The target is a PAAR domain-containing protein from Oxalobacteraceae.

Target sequence: MSIVGFIVVGDRTSHGGVALTGDQTWLVDGAAVARMGDLVSCPRCQRTVSIATSKDPAFTSFGAPAAFDGDRTDCGAILYSRHNAHAGLSDGAGA

Starting nanobody, numbered sequentially rather than by an antibody scheme: QVQLVESGGGLVQAGGSLRLSCAASGRTSSINSMGWFRQAPGKEREFVAAIYLSDGDTYYADSVKGRFTISRDNAKNTVYLQMNSLKPEDTAVYYCAASSRSYRGYGTGPYDYWGQGTQVTVSS

In silico complex, binder last:
Amino acid sequence: MSIVGFIVVGDRTSHGGVALTGDQTWLVDGAAVARMGDLVSCPRCQRTVSIATSKDPAFTSFGAPAAFDGDRTDCGAILYSRHNAHAGLSDGAGA
Amino acid sequence: QVQLVESGGGLVQAGGSLRLSCAASGRTSSINSMGWFRQAPGKEREFVAAIYLSDGDTYYADSVKGRFTISRDNAKNTVYLQMNSLKPEDTAVYYCAASSRSYRGYGTGPYDYWGQGTQVTVSS
């Protein structure tokens, strides 16, 4: 069973950015899980952007859905999870 | 749904010990993990310790490892936090929390249920 990993603070994007904020009460290996609306740096776009998608919109914390490997920022960057093998949802659970 | 009530807080001198309890009631069969958080005045709520109810695995913040122990009494739906070698920096309101969420891997959260908190004060 493969895993679609959570995005956590420190995870990188296809634009060379880094997830900056997350839910400090929800830690995976000591890093806060990022959700829709959390901030991401974007060197390519020369601004701070926000996470814009969630592969499981019902999987929320304090009303904001968690972000997963392959989710995107509002500038279109792809988020990459460091936890794809270790922590996240089972593959195919995105309905 | 689920209600959490903390107890056991109080005033203790540095180097002392204290044991917190958290009693869960309601639909407790839906809980997958329970944990403790703390919040000092002017600071964000921070993770302290958690326990998975399925296998008893535990997790601790680095600042409390070796000093604090989380445990559970399944017969009473109660979680404990044994706090030893207390320091003034441990002074905070301690909150019990519970998660009904399932996912692969280990993490502390997301927490759907929170108690009202119990004050722990460690004097120097």
């Amino acid at each position: 069973m493969s895993i679609v990993g959570f995005i956590v603070v420190g995870d990188r994007t296809s634009h060379g950015g880094v997830a900056l904020t997350g839910d400090q009460t929800w830690l995976v290996d000591g890093a806060a899980v990022a959700r829709m609306g959390d901030l991401v740096s974007c060197p390519r776009c020369q601004r701070t952007v926000s996470i814009a998608t969630s592969k499981d919109p019902a999987f929320t914390s304090f009303g904001a859905p968690a972000a997963f490997d392959g989710d995107r920022t509002d500038c279109g960057a792809i988020l990459y999870s460091r936890h794809n093998a270790h922590a996240g949802l089972s593959d195919g659970a995105g309905a | 749904q689920v209600q959490l009530v903390e107890s056991g807080g109080g005033l203790v001198q540095a180097g002392g010990s204290l044991r917190l309890s958290c009693a869960a009631s309601g639909r407790t069969s839906s809980i997958n993990s329970m944990g403790w958080f703390r919040q000092a005045p002017g600071k964000e709520r921070e993770f302290v310790a958690a326990i998975y109810l399925s296998d008893g695995d535990t997790y601790y913040a680095d600042s409390v490892k070796g000093r604090f122990t989380i445990s559970r009494d399944n017969a009473k739906n109660t979680v404990y936090l044994q706090m030893n070698s207390l320091k003034p920096e441990d002074t905070a309101v301690y909150y019990c929390a519970a998660s009904s969420r399932s996912y692969r891997g280990y993490g502390t959260g997301p927490y759907d249920y929170w108690g009202q908190g119990t004050q722990v004060t460690v004097s120097s």

Every structure and outcome here is a computational prediction, and none has been measured at the bench.

The first variant carries G109N, in the binder's CDR3, where the glycine's backbone hydrogen-bonds to target W26. Predicted binding is sharply reduced. The variant cannot be placed on the target with any confidence, so there are no new contacts to read. Glycine needs very little room and can adopt backbone angles that other residues find costly, and either property could matter this close to W26. The starting design remains the parent.

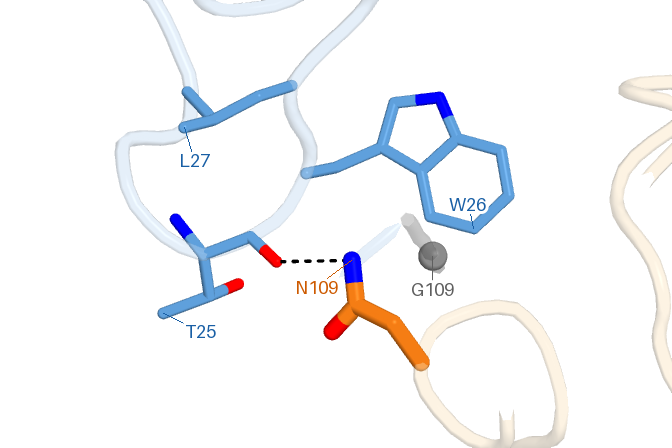
G109N beside target T25, W26 and L27, with the old side chain in gray, the new one in orange and target residues in blue. The close-ups each come from a single predicted structure, whose polar contacts are dashed; the text follows the consensus of the predictions, so the two can differ.

Y106F removes the hydroxyl from a CDR3 tyrosine that only grazes target V28 and D29. The edit is predicted to be neutral. Phenylalanine brushes the same residues just as lightly, which suggests that the hydroxyl contributes little. The parent stays as it is.

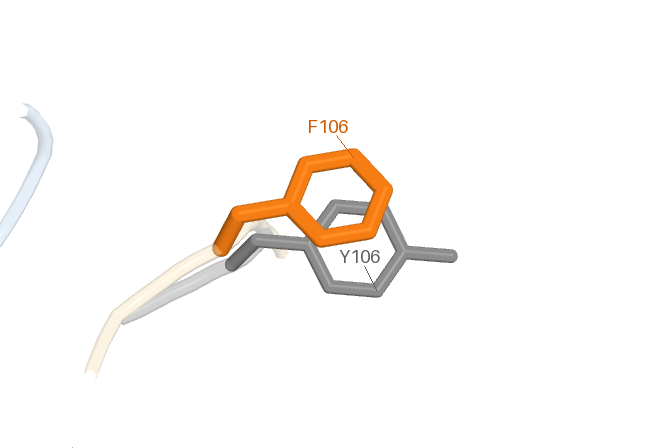
Y106F in the binder, with no target residue near enough to be drawn.

G109K puts a long, positively charged side chain on the glycine whose backbone bonds to target W26. This is predicted to be strongly deleterious, and no reliable binding mode emerges. Lysine fares like asparagine despite its different length and charge, so the trouble may lie in having a side chain here at all.

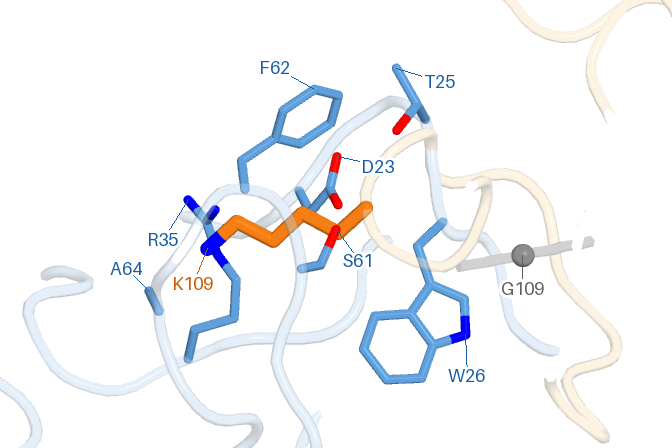
G109K laid onto the parent's pose, among target residues including D23, T25, W26, S61 and F62.

The next variant combines R101H and G109Y. In the parent, CDR3 residue R101 lies against target F59 and hydrogen-bonds to the backbone of target T60, while G109 makes its backbone bond to target W26. The pair ranks far worse, and its placement on the target is uncertain. Histidine may be too short to do the arginine's job, but the earlier variants suggest that losing G109 would be enough by itself, so we learn little about position 101.

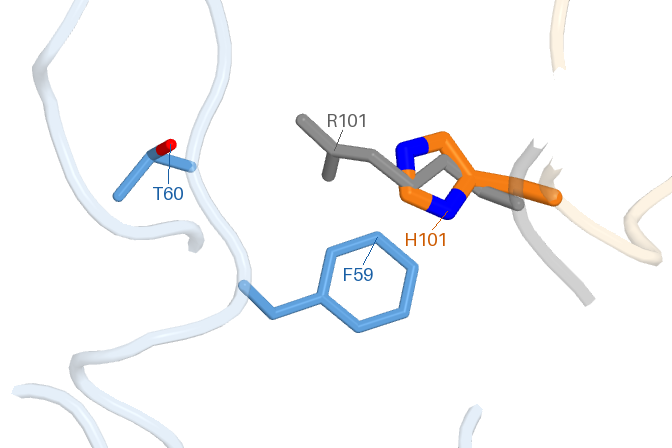
R101H near target F59 and T60, with the variant laid onto the parent's pose.

R104K exchanges one basic residue for another in CDR3. The arginine rests on target I3, and its backbone pairs with that of target G88. Predicted binding is essentially unchanged, although the binder shifts its pose. K104 holds no persistent contact with the target, and binder Y103 gives up target F6 and its hydrogen bond to target W26. In their place, binder Y106 meets F6 and bonds to W26 through its backbone, and framework R45 reaches target T25. The new contacts seem to offset the lost ones, so a level outcome hides a different interface. The edit is not kept.

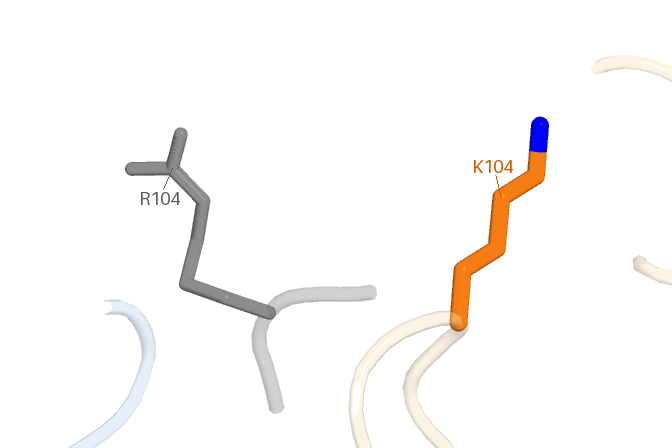
R104K with the parent laid onto the variant's pose, where no target residue is close enough to draw.

Y103W enlarges a CDR3 aromatic that sits against target F6 and F59 and hydrogen-bonds to target W26. The edit is predicted to be strongly beneficial, and this variant becomes the parent. The tryptophan keeps F6 and picks up target V28, while the F59 contact and the bond to W26 drop away. Nearby, binder T108 now leans on target L27, and binder G109 loses its backbone bond to W26. Since the design improves while shedding hydrogen bonds, the likely explanation is that the broad indole ring covers this nonpolar patch better than tyrosine does.

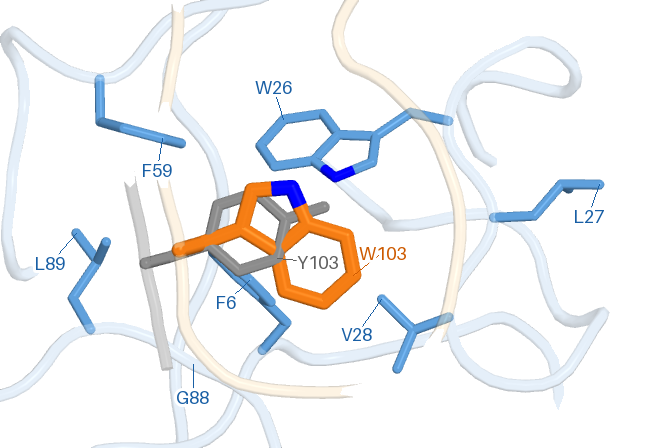
Y103W amid target F6, W26, L27, V28 and F59.

On this new parent, R104F replaces the arginine that contacts target I3 and pairs its backbone with target G88. Predicted binding is improved, and the edit is carried forward. Phenylalanine preserves both interactions and adds target M1. Methionine and isoleucine offer a greasy surface, which probably suits an uncharged ring better than a side chain ending in a guanidinium group.

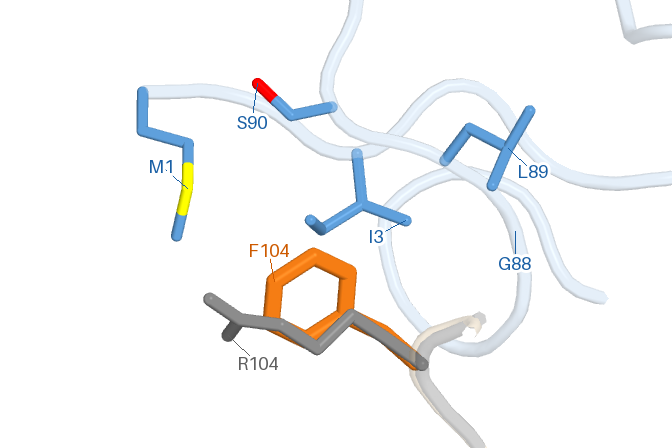
R104F with target M1, I3, G88, L89 and S90.

P110L changes the CDR3 proline that nestles against target W26 and F59. It is predicted to be severely damaging, leaving no trustworthy model of the complex. Leucine is also hydrophobic, so nonpolar character alone is evidently insufficient. Proline restricts the backbone and presents a compact ring to the target's aromatics, and leucine plausibly loses both advantages.

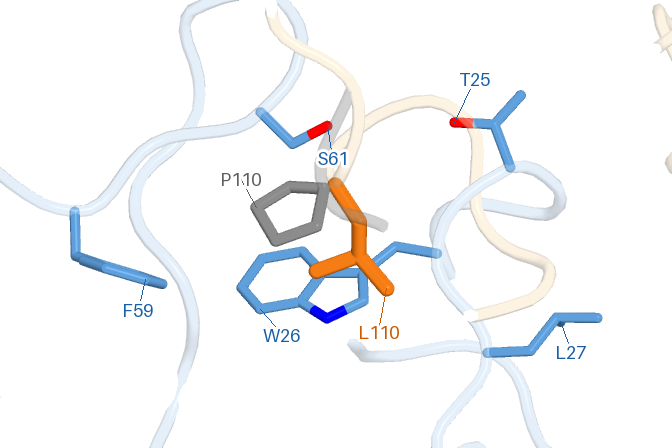
P110L laid onto the parent's pose, near target T25, W26, L27, F59 and S61.

Y106E introduces an acid at a position whose backbone, in the current parent, hydrogen-bonds to the backbone of target D29. The change is predicted to be tolerated, with no real gain. The backbone bond survives, though binder T108 loses its packing against target L27. A glutamate near an aspartate might be expected to repel, but an interaction made through the main chain can leave the side chain free to point elsewhere. The parent keeps its tyrosine.

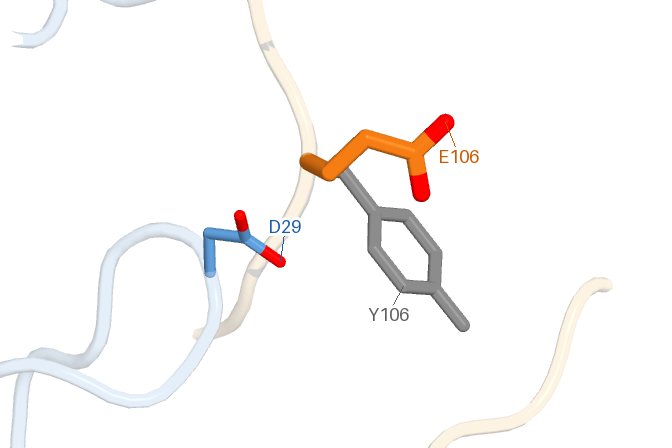
Y106E next to target D29.

With F104K, a lysine replaces the ring that covers target M1 and I3, at the residue whose backbone pairs with target G88. This variant ranks far below the parent. The pose shifts much as it did with R104K: the lysine has no lasting contact, binder R45 meets target T25, and binder Y106 moves onto target F6 and W26, abandoning its bond to target D29. Binder W103 is pulled off target F6 and V28. Lysine was neutral in the starting design, and it probably costs so much more here because the shift now forfeits the good packing of both W103 and F104.

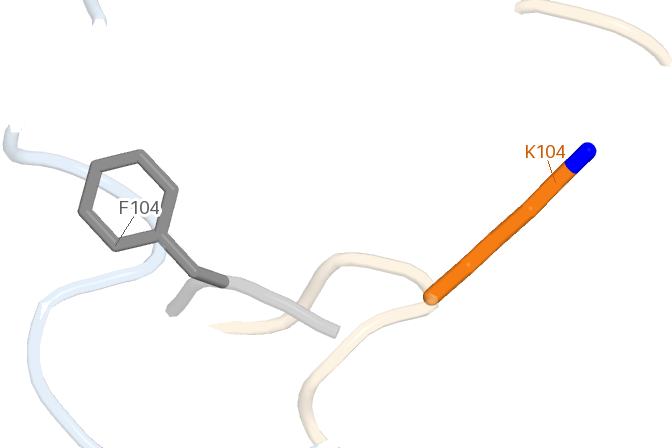
F104K with the parent laid onto the variant's pose, and no target residue within drawing distance.

F104D and P110Y come together in one variant. Binder F104 contacts target M1, I3 and the G88 backbone, and binder P110 contacts target W26 and F59. Predicted binding falls steeply, and the model settles on no dependable arrangement. Aspartate would bring a charge to a nonpolar patch, and tyrosine would replace the small, rigid proline with a bulky ring. Either could be responsible, and this variant cannot separate them.

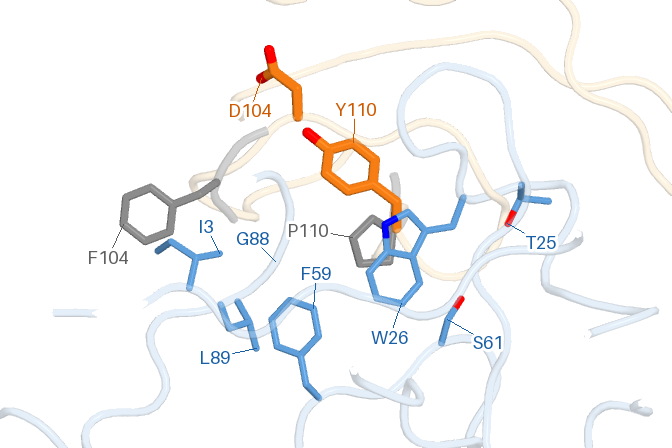
F104D and P110Y laid onto the parent's pose, with target residues including I3, W26, F59 and G88.

G105Q adds a polar side chain to a CDR3 glycine that has only glancing contact with target H86 and A87. The edit is predicted to be highly deleterious. The glutamine does hydrogen-bond to the backbone of target G88, through both its main chain and its side chain, but the binder moves. Binder R45 and Y106 take up the contacts seen with lysine at 104, while binder W103 leaves target F6 and V28, and binder R101 loses its bond to target T60. The new bonds apparently cannot pay for the displaced packing. Glycine may be what lets the loop sit in the parent's position.

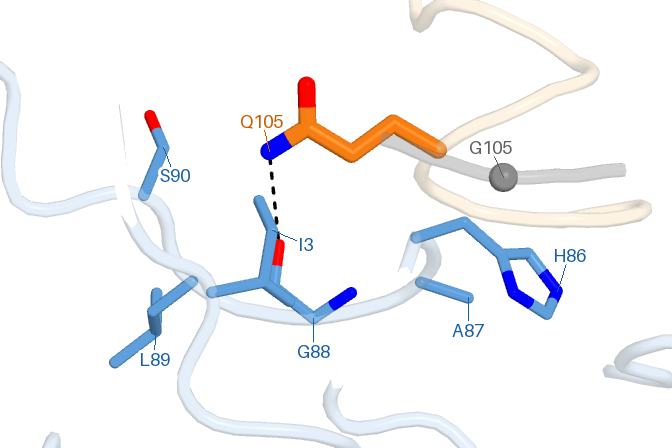
G105Q alongside target I3, H86, A87, G88, L89 and S90.

G109L places a hydrophobic side chain on a glycine that now only skims target T25 and W26. The variant ranks much worse and cannot be docked convincingly. The glycine's hydrogen bond was already gone in this parent, so that bond is unlikely to be the reason it matters. With polar, charged and nonpolar replacements all faring alike, lack of space or a need for glycine's backbone geometry is the better explanation.

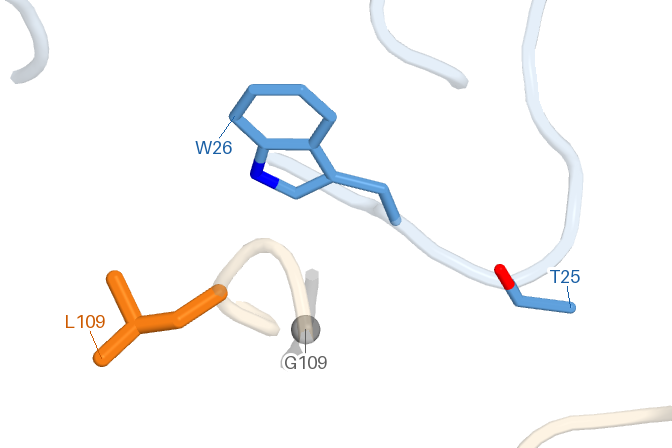
G109L beside target T25 and W26.

Y106N and T108I are made together in CDR3. Binder Y106 pairs its backbone with target D29, and binder T108 both pairs its backbone with target L27 and lies against that leucine. The combination is predicted to be advantageous and becomes the parent. Both backbone pairings persist, N106 adds a further hydrogen bond to D29, and I108 keeps the contact with L27. Binder F104 also extends its reach to target L89 and S90. An amide is a natural partner for an aspartate, and isoleucine keeps threonine's branched shape while offering the leucine a wholly nonpolar surface. Both ideas are reasonable, but neither edit is tested alone, so the gain belongs to the pair.

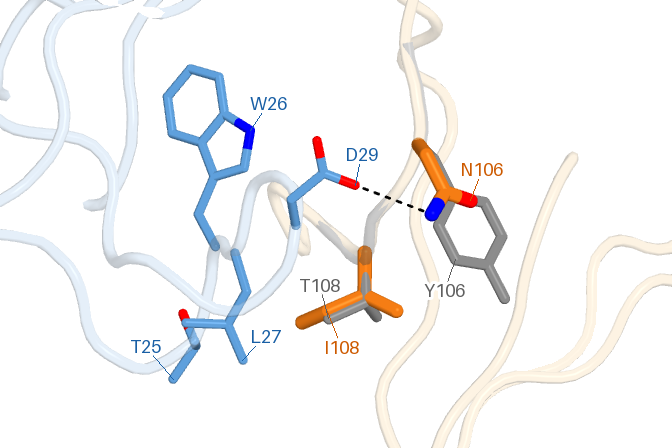
T108I and Y106N with target T25, W26, L27 and D29.

W103F trims the binder's tryptophan, which in this parent lies against target F6, W26 and V28. Predicted binding is reduced. Phenylalanine touches the same residues, so the identity of its partners does not explain the drop. Presumably a single ring covers them less fully, which would agree with tryptophan's earlier advantage over tyrosine. W103 stays.

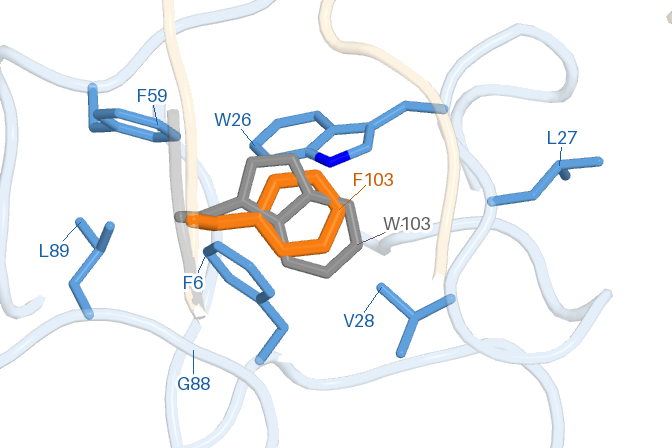
W103F surrounded by target F6, W26, L27, V28 and F59.

P110W puts the largest side chain in place of the binder proline, whose packing partner is now target W26. The result ranks far worse, with no well-defined binding mode. The indole that suits position 103 probably has no room here, and the loop also loses proline's constraint.

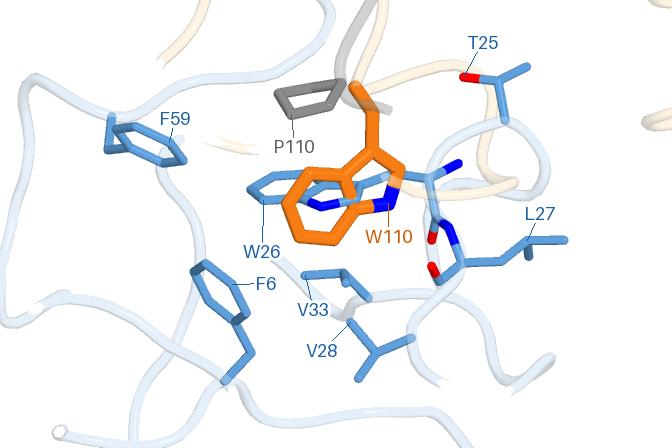
P110W laid onto the parent's pose, among target residues including F6, W26, V28, V33 and F59.

P110K swaps the same proline, resting on target W26, for a flexible cation. This is predicted to be very damaging, and again the binder's position is unresolved. Lysine can interact favorably with aromatic rings, but there is no sign of that here. The common thread among the replacements seems to be the loss of proline's size and rigidity.

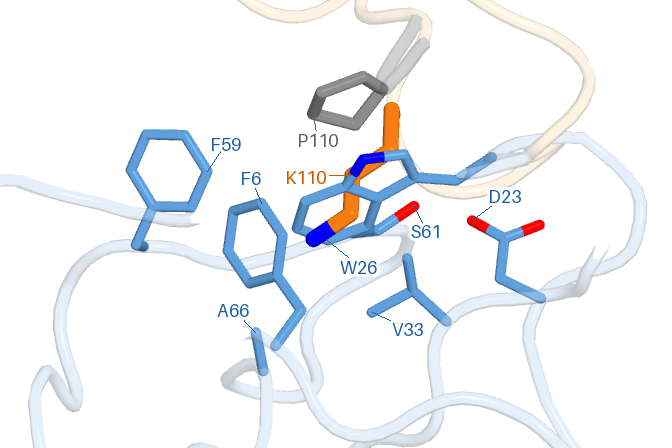
P110K laid onto the parent's pose, near target residues including F6, D23, W26 and F59.

Another variant pairs F104Y with I108F. Binder F104 contacts target M1, I3, L89 and S90 and pairs its backbone with target G88, while binder I108 engages target L27 through both side chain and backbone. The pair is predicted to be deleterious and is not kept. Both new residues retain their predecessors' contacts, but framework F47 loses target L27. The larger ring at 108 may crowd F47 away, or the hydroxyl at 104 may sit poorly in its largely nonpolar surroundings, and the two effects cannot be told apart.

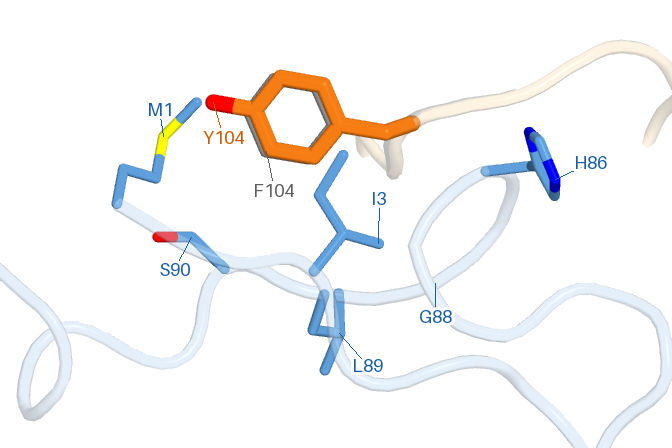
F104Y with target M1, I3, H86, G88, L89 and S90.

R101K is combined with P110L. Binder R101 lies along target F59 and bonds to the target T60 backbone, and binder P110 sits on target W26. Predicted binding is greatly reduced, and no credible pose is found. P110L did the same by itself in an earlier parent, so it is a sufficient explanation, and whether lysine can stand in for R101 remains open.

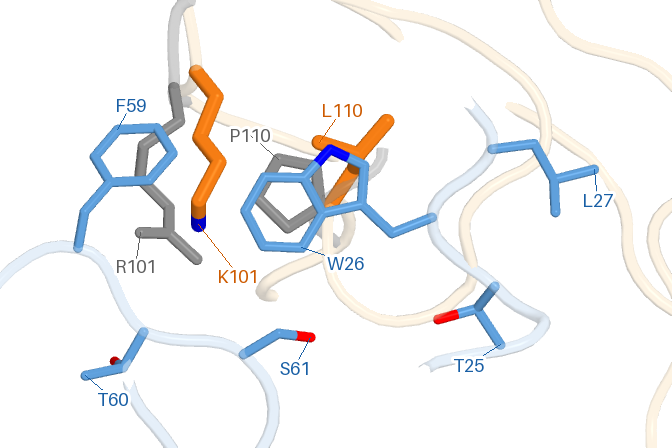
P110L and R101K laid onto the parent's pose, near target W26, F59, T60 and S61.

The best design overall carries Y103W, R104F, Y106N and T108I, all in CDR3. It ranks far better than the starting nanobody, and its interface is predicted with confidence.

Final sequence: QVQLVESGGGLVQAGGSLRLSCAASGRTSSINSMGWFRQAPGKEREFVAAIYLSDGDTYYADSVKGRFTISRDNAKNTVYLQMNSLKPEDTAVYYCAASSRSWFGNGIGPYDYWGQGTQVTVSS

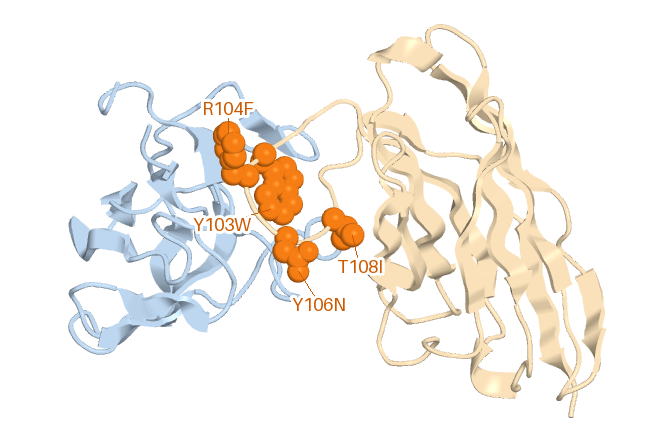
The whole final complex, with the target in pale blue, the binder in pale orange and the side chains that differ from the start as orange spheres.

For this target, the predictions favor a CDR3 that lays hydrophobic side chains on nonpolar patches while pairing its backbone with target L27, D29 and G88. Binder position 103 does best with a large aromatic, tryptophan over tyrosine or phenylalanine, against target F6, W26 and V28. Position 104 favors phenylalanine over arginine or lysine, against target M1, I3, L89 and S90. Asparagine at 106 and isoleucine at 108 are favored as a pair, facing target D29 and L27 respectively, although 106 also tolerates aromatic and acidic residues.

The rest of the modelled interface comes from binder R101 on target F59 and T60, and from the framework, with F37 on target T25, F47 on target L27, and W114 on target T25 and F62. None of these is changed in isolation, so keeping them is a matter of caution.

The predictions argue most strongly against replacing binder G109 or P110, which appear to let the loop fit closely around target W26, and the one edit tried at G105 suggests leaving that glycine too. They also disfavor lysine at 104, the combination of tyrosine at 104 with phenylalanine at 108, and new hydrogen bonds gained at the price of moving W103 off its hydrophobic patch.